Researcher: The target is a Bet v I/major latex protein domain-containing protein from fabids, with this sequence: MAALTFTEEFTSTVEAKRLFTAMILEGDSLLPRLLPQVVKSIETIEGNGGPGTVKKLTFAEGQHVKHRIDALDKDNLTHSYTAIDGVILLDKFESIAYDIKFEATPGGGCKGTFVSKYFPKPDAEIKEEEIKEGKEKAAALYKVVEDYLVANPQACA

The starting binder is this nanobody: EVQLVESGGGVVQPGGSLRLSCAASGFTSNDYIMYWYRQAAGIERELIASINPLDITIYVDSVKGRFTISRDNSENTMYLQMNSLRAEDTGLYYCAALNIKLVGGSRPRRYWGQGTLVTVSS

Co-folded model of the target and the binder:
Amino acid sequence: MAALTFTEEFTSTVEAKRLFTAMILEGDSLLPRLLPQVVKSIETIEGNGGPGTVKKLTFAEGQHVKHRIDALDKDNLTHSYTAIDGVILLDKFESIAYDIKFEATPGGGCKGTFVSKYFPKPDAEIKEEEIKEGKEKAAALYKVVEDYLVANPQACA
Amino acid sequence: EVQLVESGGGVVQPGGSLRLSCAASGFTSNDYIMYWYRQAAGIERELIASINPLDITIYVDSVKGRFTISRDNSENTMYLQMNSLRAEDTGLYYCAALNIKLVGGSRPRRYWGQGTLVTVSS
């Protein structure tokens, strides 16, 4: 089965560099602080933050996900990473690749574009609802971070 | 079935105070982020405050120092204490709840109350 590709877009009143910093550069420390009832820890288990770095996200229930960093560009506010192991793969995907771009908008806000590619295992039965559920959970997480930045203008400045 | 019921709205003079309540039923879990939104006539609903399961609070600038969000888990009720009220605080105030779990649990859902009207006028 060919890879399944999805594009999600969002807008925010928060400046693009602040969103990129909170979500991408400082997410490892920020997410466990904002949502300790959901995210227990995010640990680097290989590498030092550049391409090839592997991070392990451990959830409050004990399950995990492993992400490999593929690219990071602080100047253009882009980031690419791949989920290579863990519960997000649903035993149905070999991997999920992500490409993220944040762009400044007129008036000081941000437009974000998230492209995801799901690489199915052979003979996997893919239910669109399972993918939609995952995207809704990611959007809810993003909203919590955005709310924090709106309320704390000096954060990630 | 999750239900949210606001109360405590009314008419008050500028500089006055009101305390809104949001009684929640159908959940007792600490998995929910609770919110207050307001909607003035002709304007989209706007977030004004939130409180997460660990009592971490967020306020928008227009209400900081004047409004306080809190909750009482023994009564399953969230509160918004509104002080130093201004005419621009007039509007319909909604409580909302969002469940969020990344692993296990149900899909994120947002639940809304029906709203309680706050009018600030002399």
């Amino acid at each position: 089965m060919a890879a399944l590709t999805f594009t999600e877009e969002f807008t925010s009143t928060v400046e693009a560099k602040r969103l990129f910093t909170a979500m991408i550069l400082e997410g490892d420390s920020l997410l466990p602080r904002l949502l300790p009832q959901v995210v227990k820890s995010i640990e680097t288990i290989e590498g030092n933050g550049g391409p090839g770095t592997v991070k392990k996200l451990t959830f409050a229930e004990g399950q995990h996900v492993k992400h490999r960093i593929d690219a990071l560009d602080k100047d253009n506010l882009t980031h690419s990473y791949t989920a290579i192991d863990g519960v997000i793969l649903l035993d149905k995907f070999e991997s999920i690749a992500y490409d993220i771009k944040f762009e400044a908008t007129p008036g000081g806000g941000c437009k974000g574009t998230f492209v995801s590619k799901y690489f199915p295992k052979p003979d996997a039965e893919i239910k669109e609802e399972e993918i939609k559920e995952g995207k809704e959970k990611a959007a809810a997480l993003y909203k919590v971070v955005e709310d924090y930045l709106v309320a704390n203008p000096q954060a990630c400045a | 079935e999750v239900q949210l019921v606001e109360s405590g709205g009314g008419v008050v003079q500028p500089g006055g105070s009101l305390r809104l309540s949001c009684a929640a039923s159908g959940f007792t879990s600490n998995d929910y982020i609770m919110y207050w939104y307001r909607q003035a006539a002709g304007i989209e609903r706007e977030l004004i405050a939130s409180i997460n399961p660990l009592d971490i609070t967020i306020y928008v600038d227009s209400v900081k120092g004047r409004f306080t969000i809190s909750r009482d888990n023994s009564e399953n009720t969230m509160y918004l204490q509104m002080n130093s009220l201004r005419a621009e605080d007039t509007g319909l105030y909604y409580c909302a709840a969002l469940n969020i779990k990344l692993v296990g649990g149900s899909r994120p859902r947002r639940y809304w109350g029906q709203g309680t009207l706050v009018t600030v006028s002399s």

Numbering each chain sequentially, without an antibody scheme, where do they meet?

Modeller: At a largely helical site. CDR3 covers target Val38, Phe59, Ala140 and Leu141 and reaches a charged stretch from Glu129 to Lys137. CDR2 lies against target Pro36, Gln37 and Tyr148. All structures and binding changes here are computed predictions, unconfirmed by measurement.

Researcher: What happens with binder Val103 to Arg and Ser106 to Glu?

Modeller: The modelled interaction gets much weaker. Val103, in CDR3, rests against target Phe59, Gln63 and Val87, while binder Ser106 only grazes target Glu133 and Lys137. The variant has no reliable pose. A long, charged arginine may suit that mostly nonpolar patch poorly, though the glutamate could share the blame.

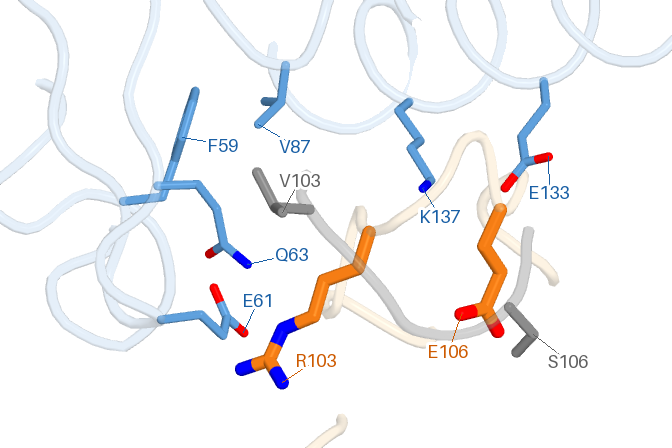
Val103 to Arg and Ser106 to Glu, overlaid on the earlier pose, with old side chains gray, new ones orange, and target residues including Phe59, Val87 and Lys137 blue. These views use one predicted model apiece and draw its polar contacts as dashes; the discussion ignores those that don't recur across predictions.

Researcher: And binder Pro53 to Ser with Val103 to Thr?

Modeller: That design is less likely to bind, by the model. Pro53 in CDR2 normally meets target Gln37, and threonine keeps valine's shape while replacing a methyl with a hydroxyl. Both mutations make contact residues more polar, a plausible cost, but the new contacts are uncertain.

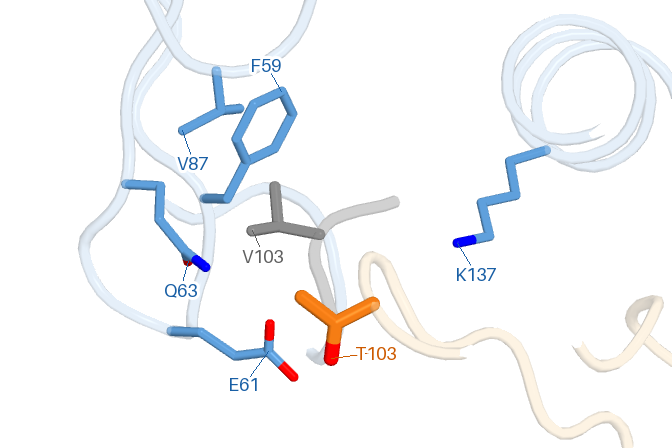
Val103 to Thr near target Phe59, Gln63 and Val87.

Researcher: What about binder Tyr35 to Asp and Pro108 to Ala?

Modeller: Binding becomes far less likely, by the model. Tyr35 in CDR1 brushes target Asp147, and Pro108 in CDR3 lies on target Glu136, Lys137 and Ala140. Aspartate might repel the nearby acid, and alanine might loosen the loop, but there is no dependable structure to check either idea.

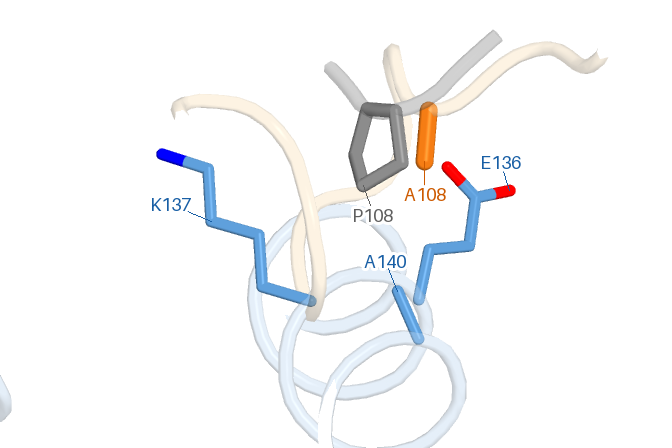
Pro108 to Ala, overlaid on the earlier pose, with target Glu136, Lys137 and Ala140.

Researcher: How does binder Pro53 to Ser fare with Ile58 to Phe?

Modeller: The pair gives a much weaker modelled interaction. Both change CDR2 contacts, the proline's with target Gln37 and the isoleucine's with target Tyr148. The variant cannot be placed with confidence. A phenyl ring may fit poorly there, but neither mutation is tested alone.

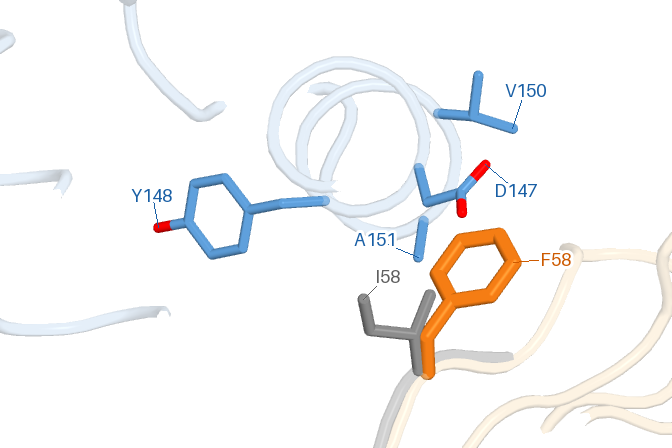
Ile58 to Phe, overlaid on the earlier pose, near target Asp147, Tyr148 and Ala151.

Researcher: And binder Tyr35 to Lys alone?

Modeller: The modelled interaction weakens. Lysine looks like a partner for target Asp147, yet no trustworthy pose emerges. Since designs with either charge here fare worse, I infer that the tyrosine matters beyond its light contact, perhaps by supporting the binder's loops.

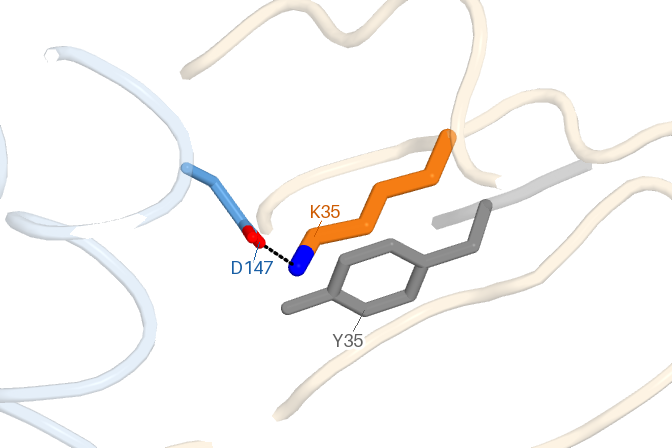
Tyr35 to Lys beside target Asp147.

Researcher: What do binder Ile58 to Leu and Pro108 to Asp do?

Modeller: They make binding less likely, by the model, and leave the pose unresolved. Leucine moves the branch point of the side chain that meets target Tyr148, while aspartate would bring a negative charge near target Glu136. Either could contribute.

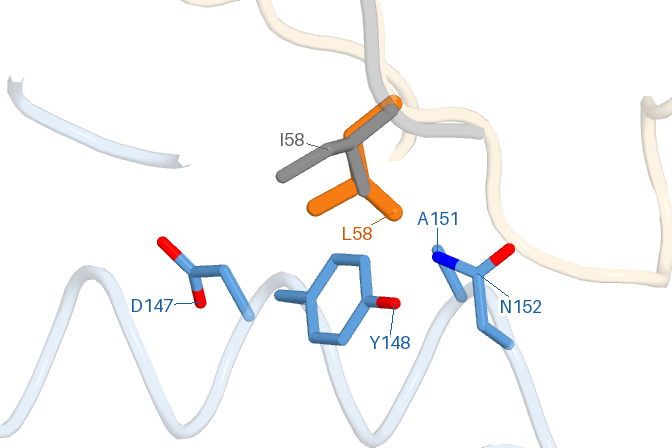
Ile58 to Leu, overlaid on the earlier pose, near target Tyr148 and Ala151.

Researcher: How about binder Lys101 to Ile?

Modeller: The result is a weaker modelled interaction. This CDR3 lysine only skims target Glu61 and Lys137, and the variant's placement is uncertain, so the contacts do not explain the loss.

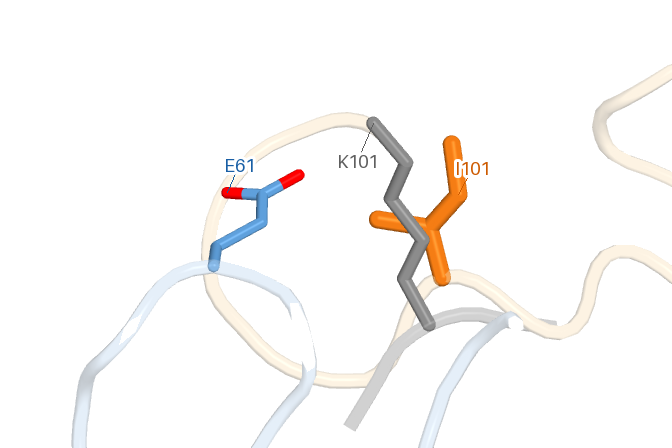
Lys101 to Ile near target Glu61.

Researcher: And binder Val103 to Tyr with Pro108 to Gly?

Modeller: By the model, this variant is less likely to bind. It has no settled pose. Tyrosine may be too large for valine's place against target Phe59 and Val87, and glycine removes the ring that lies on the target helix while freeing the backbone.

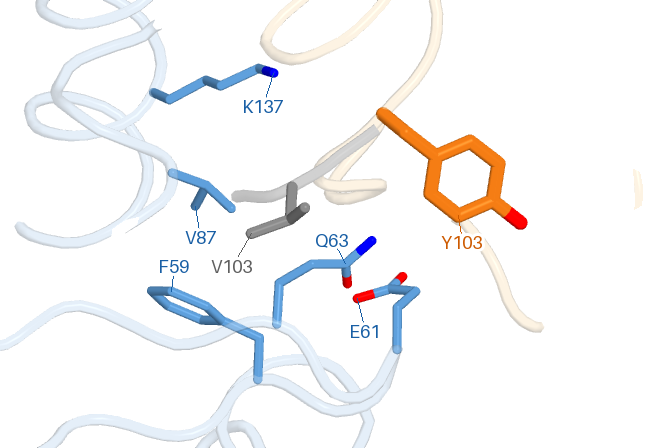
Val103 to Tyr, overlaid on the earlier pose, with target Phe59, Gln63 and Val87.

Researcher: What does binder Pro108 to Asp do by itself?

Modeller: It weakens the modelled interaction, so this mutation needs no partner to do harm. Its new contacts are unknown. Designs with alanine, glycine and aspartate here all lose ground, which suggests that proline's packing or rigidity matters, with repulsion from target Glu136 a possible extra cost for aspartate.

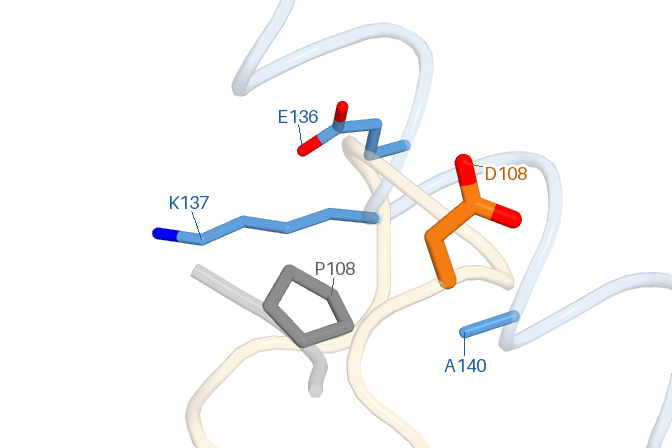
Pro108 to Asp, overlaid on the earlier pose, with target Glu136, Lys137 and Ala140.

Researcher: What about binder Asn30 to Ser and Lys101 to Trp?

Modeller: The modelled interaction is essentially unchanged, so the starting design remains the incumbent. In CDR1, Ser30 grazes target Gln37 where asparagine had no steady contact, and binder Trp101 settles against target Val38. The pose shifts: binder Ile33, Asn52 and Pro53 gain target Ala140, Val144 and Leu35, respectively. Meanwhile binder Pro53 leaves target Gln37, and binder Leu102 leaves target Val38 and Lys137. Gains and losses seem to cancel.

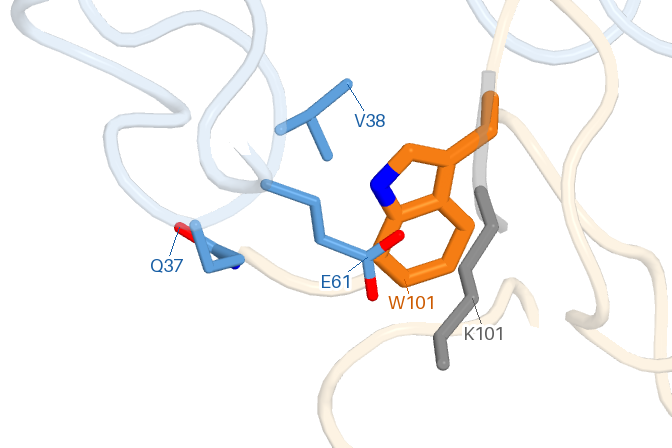
Lys101 to Trp with target Gln37, Val38 and Glu61.

Researcher: And binder Ile56 to Phe with Leu102 to Phe?

Modeller: The modelled interaction gets stronger, and this becomes the incumbent. In CDR2, Ile56 hardly reaches target Arg33, whereas phenylalanine lies against target Arg33, Leu34 and Tyr148. In CDR3, Leu102 meets target Val38, Phe59 and Lys137; its replacement meets target Phe59 and Ile88 and makes a backbone hydrogen bond to target Lys137. Binder Gly104 loses its own bond to that lysine, and binder Ile100 gains target Gln37. The larger rings probably cover these nonpolar patches better, though the credit cannot be divided.

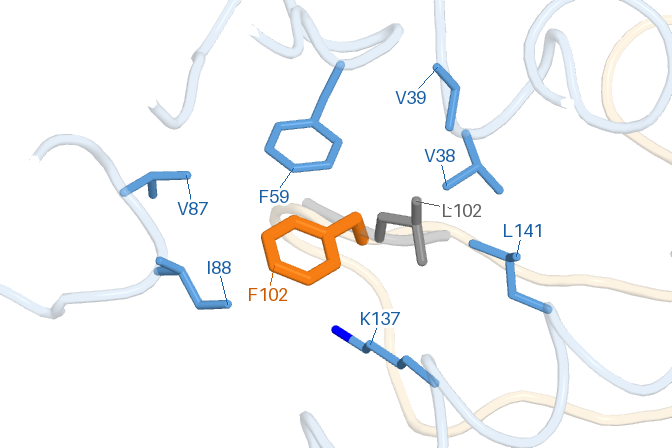
Leu102 to Phe among target Val38, Phe59, Ile88 and Lys137.

Researcher: What follows from binder Leu98 to His and Phe102 to Leu?

Modeller: A much weaker modelled interaction. At the base of CDR3, Leu98 lightly touches target Val144, while histidine rests on target Ala140. Binder Leu102 resumes its earlier contacts, giving up target Ile88 and the backbone bond. Losing the ring may hurt, as may a polar histidine at the loop's base, but the trial does not separate them.

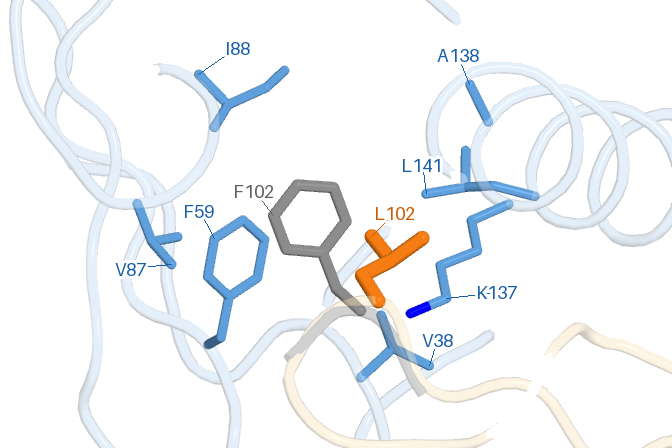
Phe102 to Leu among target Val38, Phe59, Ile88 and Lys137.

Researcher: How do binder Tyr32 to Pro and Leu54 to Lys fare?

Modeller: The design is more likely to bind, by the model, and both mutations join the incumbent. In CDR1, proline drops tyrosine's faint contact with target Gln37. In CDR2, lysine sits on target Pro36 as leucine did. Binder Ile100 loses target Gln37, and binder Lys101 loses a backbone hydrogen bond to target Lys137. These contacts do not account for the gain.

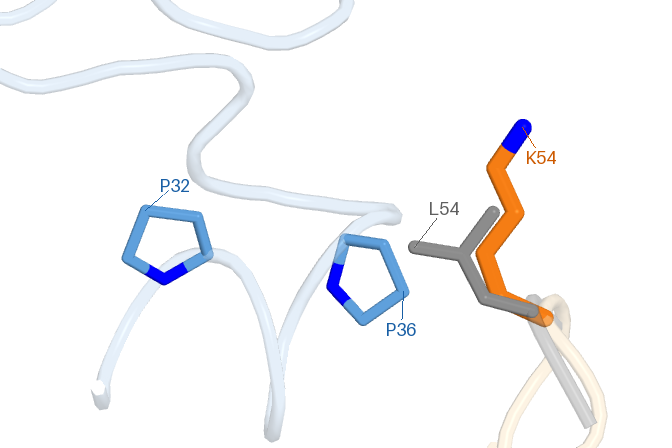
Leu54 to Lys near target Pro32 and Pro36.

Researcher: And binder Asn52 to Met?

Modeller: The modelled interaction weakens sharply. This CDR2 asparagine hydrogen-bonds to the backbone of target Arg33 and Leu34 and touches target Pro36. The variant has no reliable pose, but methionine lacks the amide that makes those bonds, which probably explains the loss.

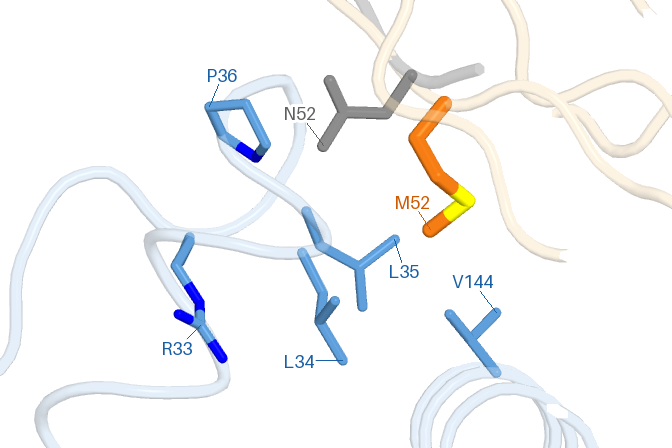
Asn52 to Met with target Arg33, Leu34 and Pro36.

Researcher: What about binder Ile58 to Val with Arg110 to Asn?

Modeller: Binding is less likely, by the model. The smaller valine still contacts target Tyr148. Arg110, in CDR3, forms a salt bridge with target Asp147, whereas asparagine finds no steady partner. That lost bridge is a plausible cause, despite a new one between binder Lys101 and target Glu61, though trimming the isoleucine may also count.

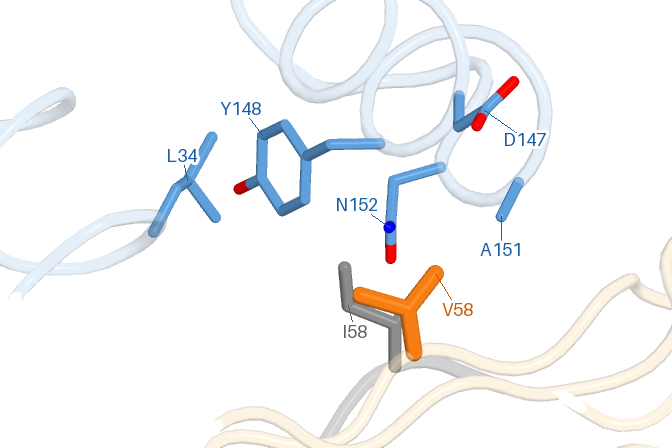
Ile58 to Val near target Leu34, Tyr148 and Ala151.

Researcher: And binder Asn99 to Thr?

Modeller: The modelled interaction strengthens, making this the incumbent. Neither residue at this CDR3 position holds a steady target contact. Elsewhere, binder Lys64 gains a hydrogen bond to the backbone of target Ala151, and binder Ile100 regains target Gln37. The effect is presumably indirect, perhaps through the loop's shape.

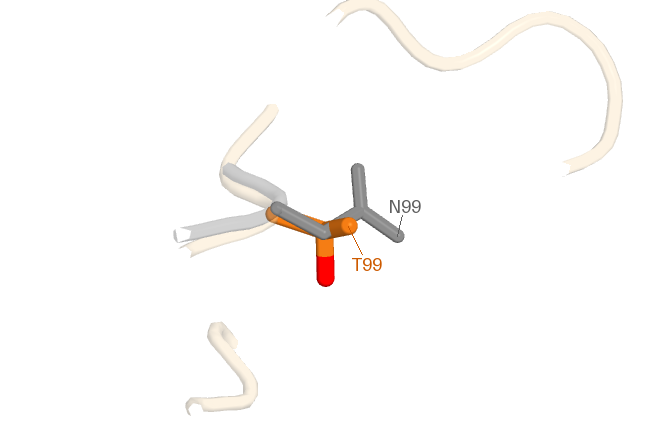
Asn99 to Thr, with no target residue close enough to draw.

Researcher: Which design ranks highest overall?

Modeller: The one carrying Tyr32 to Pro, Leu54 to Lys, Ile56 to Phe, Asn99 to Thr and Leu102 to Phe. Its modelled interaction is much stronger than the starting design's, and its interface is confidently predicted. Its sequence is: EVQLVESGGGVVQPGGSLRLSCAASGFTSNDPIMYWYRQAAGIERELIASINPKDFTIYVDSVKGRFTISRDNSENTMYLQMNSLRAEDTGLYYCAALTIKFVGGSRPRRYWGQGTLVTVSS

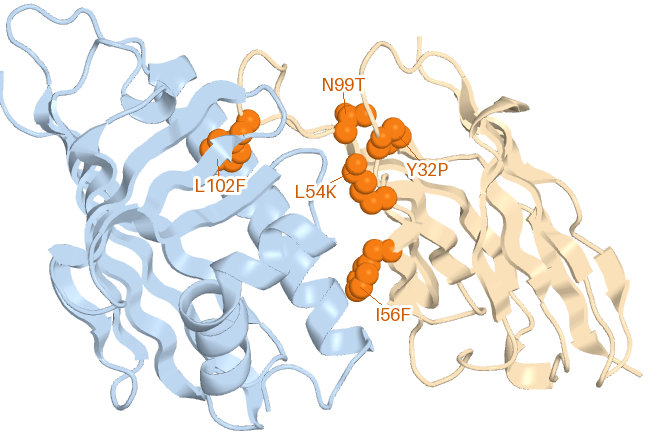
The whole final complex, with the target pale blue, the binder pale orange and side chains that differ from the start as orange spheres.

Researcher: What does this target want from a binder?

Modeller: The predictions favor nonpolar packing on two patches. Around target Phe59, they favor an aromatic binder Phe102 beside a compact Val103. Around target Leu34 and Tyr148, they favor binder Phe56 with a branched Ile58, though the two phenylalanines earn their credit as a pair. Binder Ile100 and Pro108 add packing at target Ala140.

The favored polar contacts are specific. Binder Asn52 supplies an amide to the target backbone. Binder Arg107 pairs with target Glu129 and Glu136, although no trial varies it, and binder Arg110 may be worth keeping near target Asp147. At binder position 99, threonine is preferred to asparagine despite having no steady contact.

On the binder, single mutations argue against methionine at 52, lysine at 35, isoleucine at 101 and aspartate at 108. Less directly, the predictions for paired mutations discourage polar or bulky residues at 103, serine at 53, histidine at 98 and reshaping Ile58.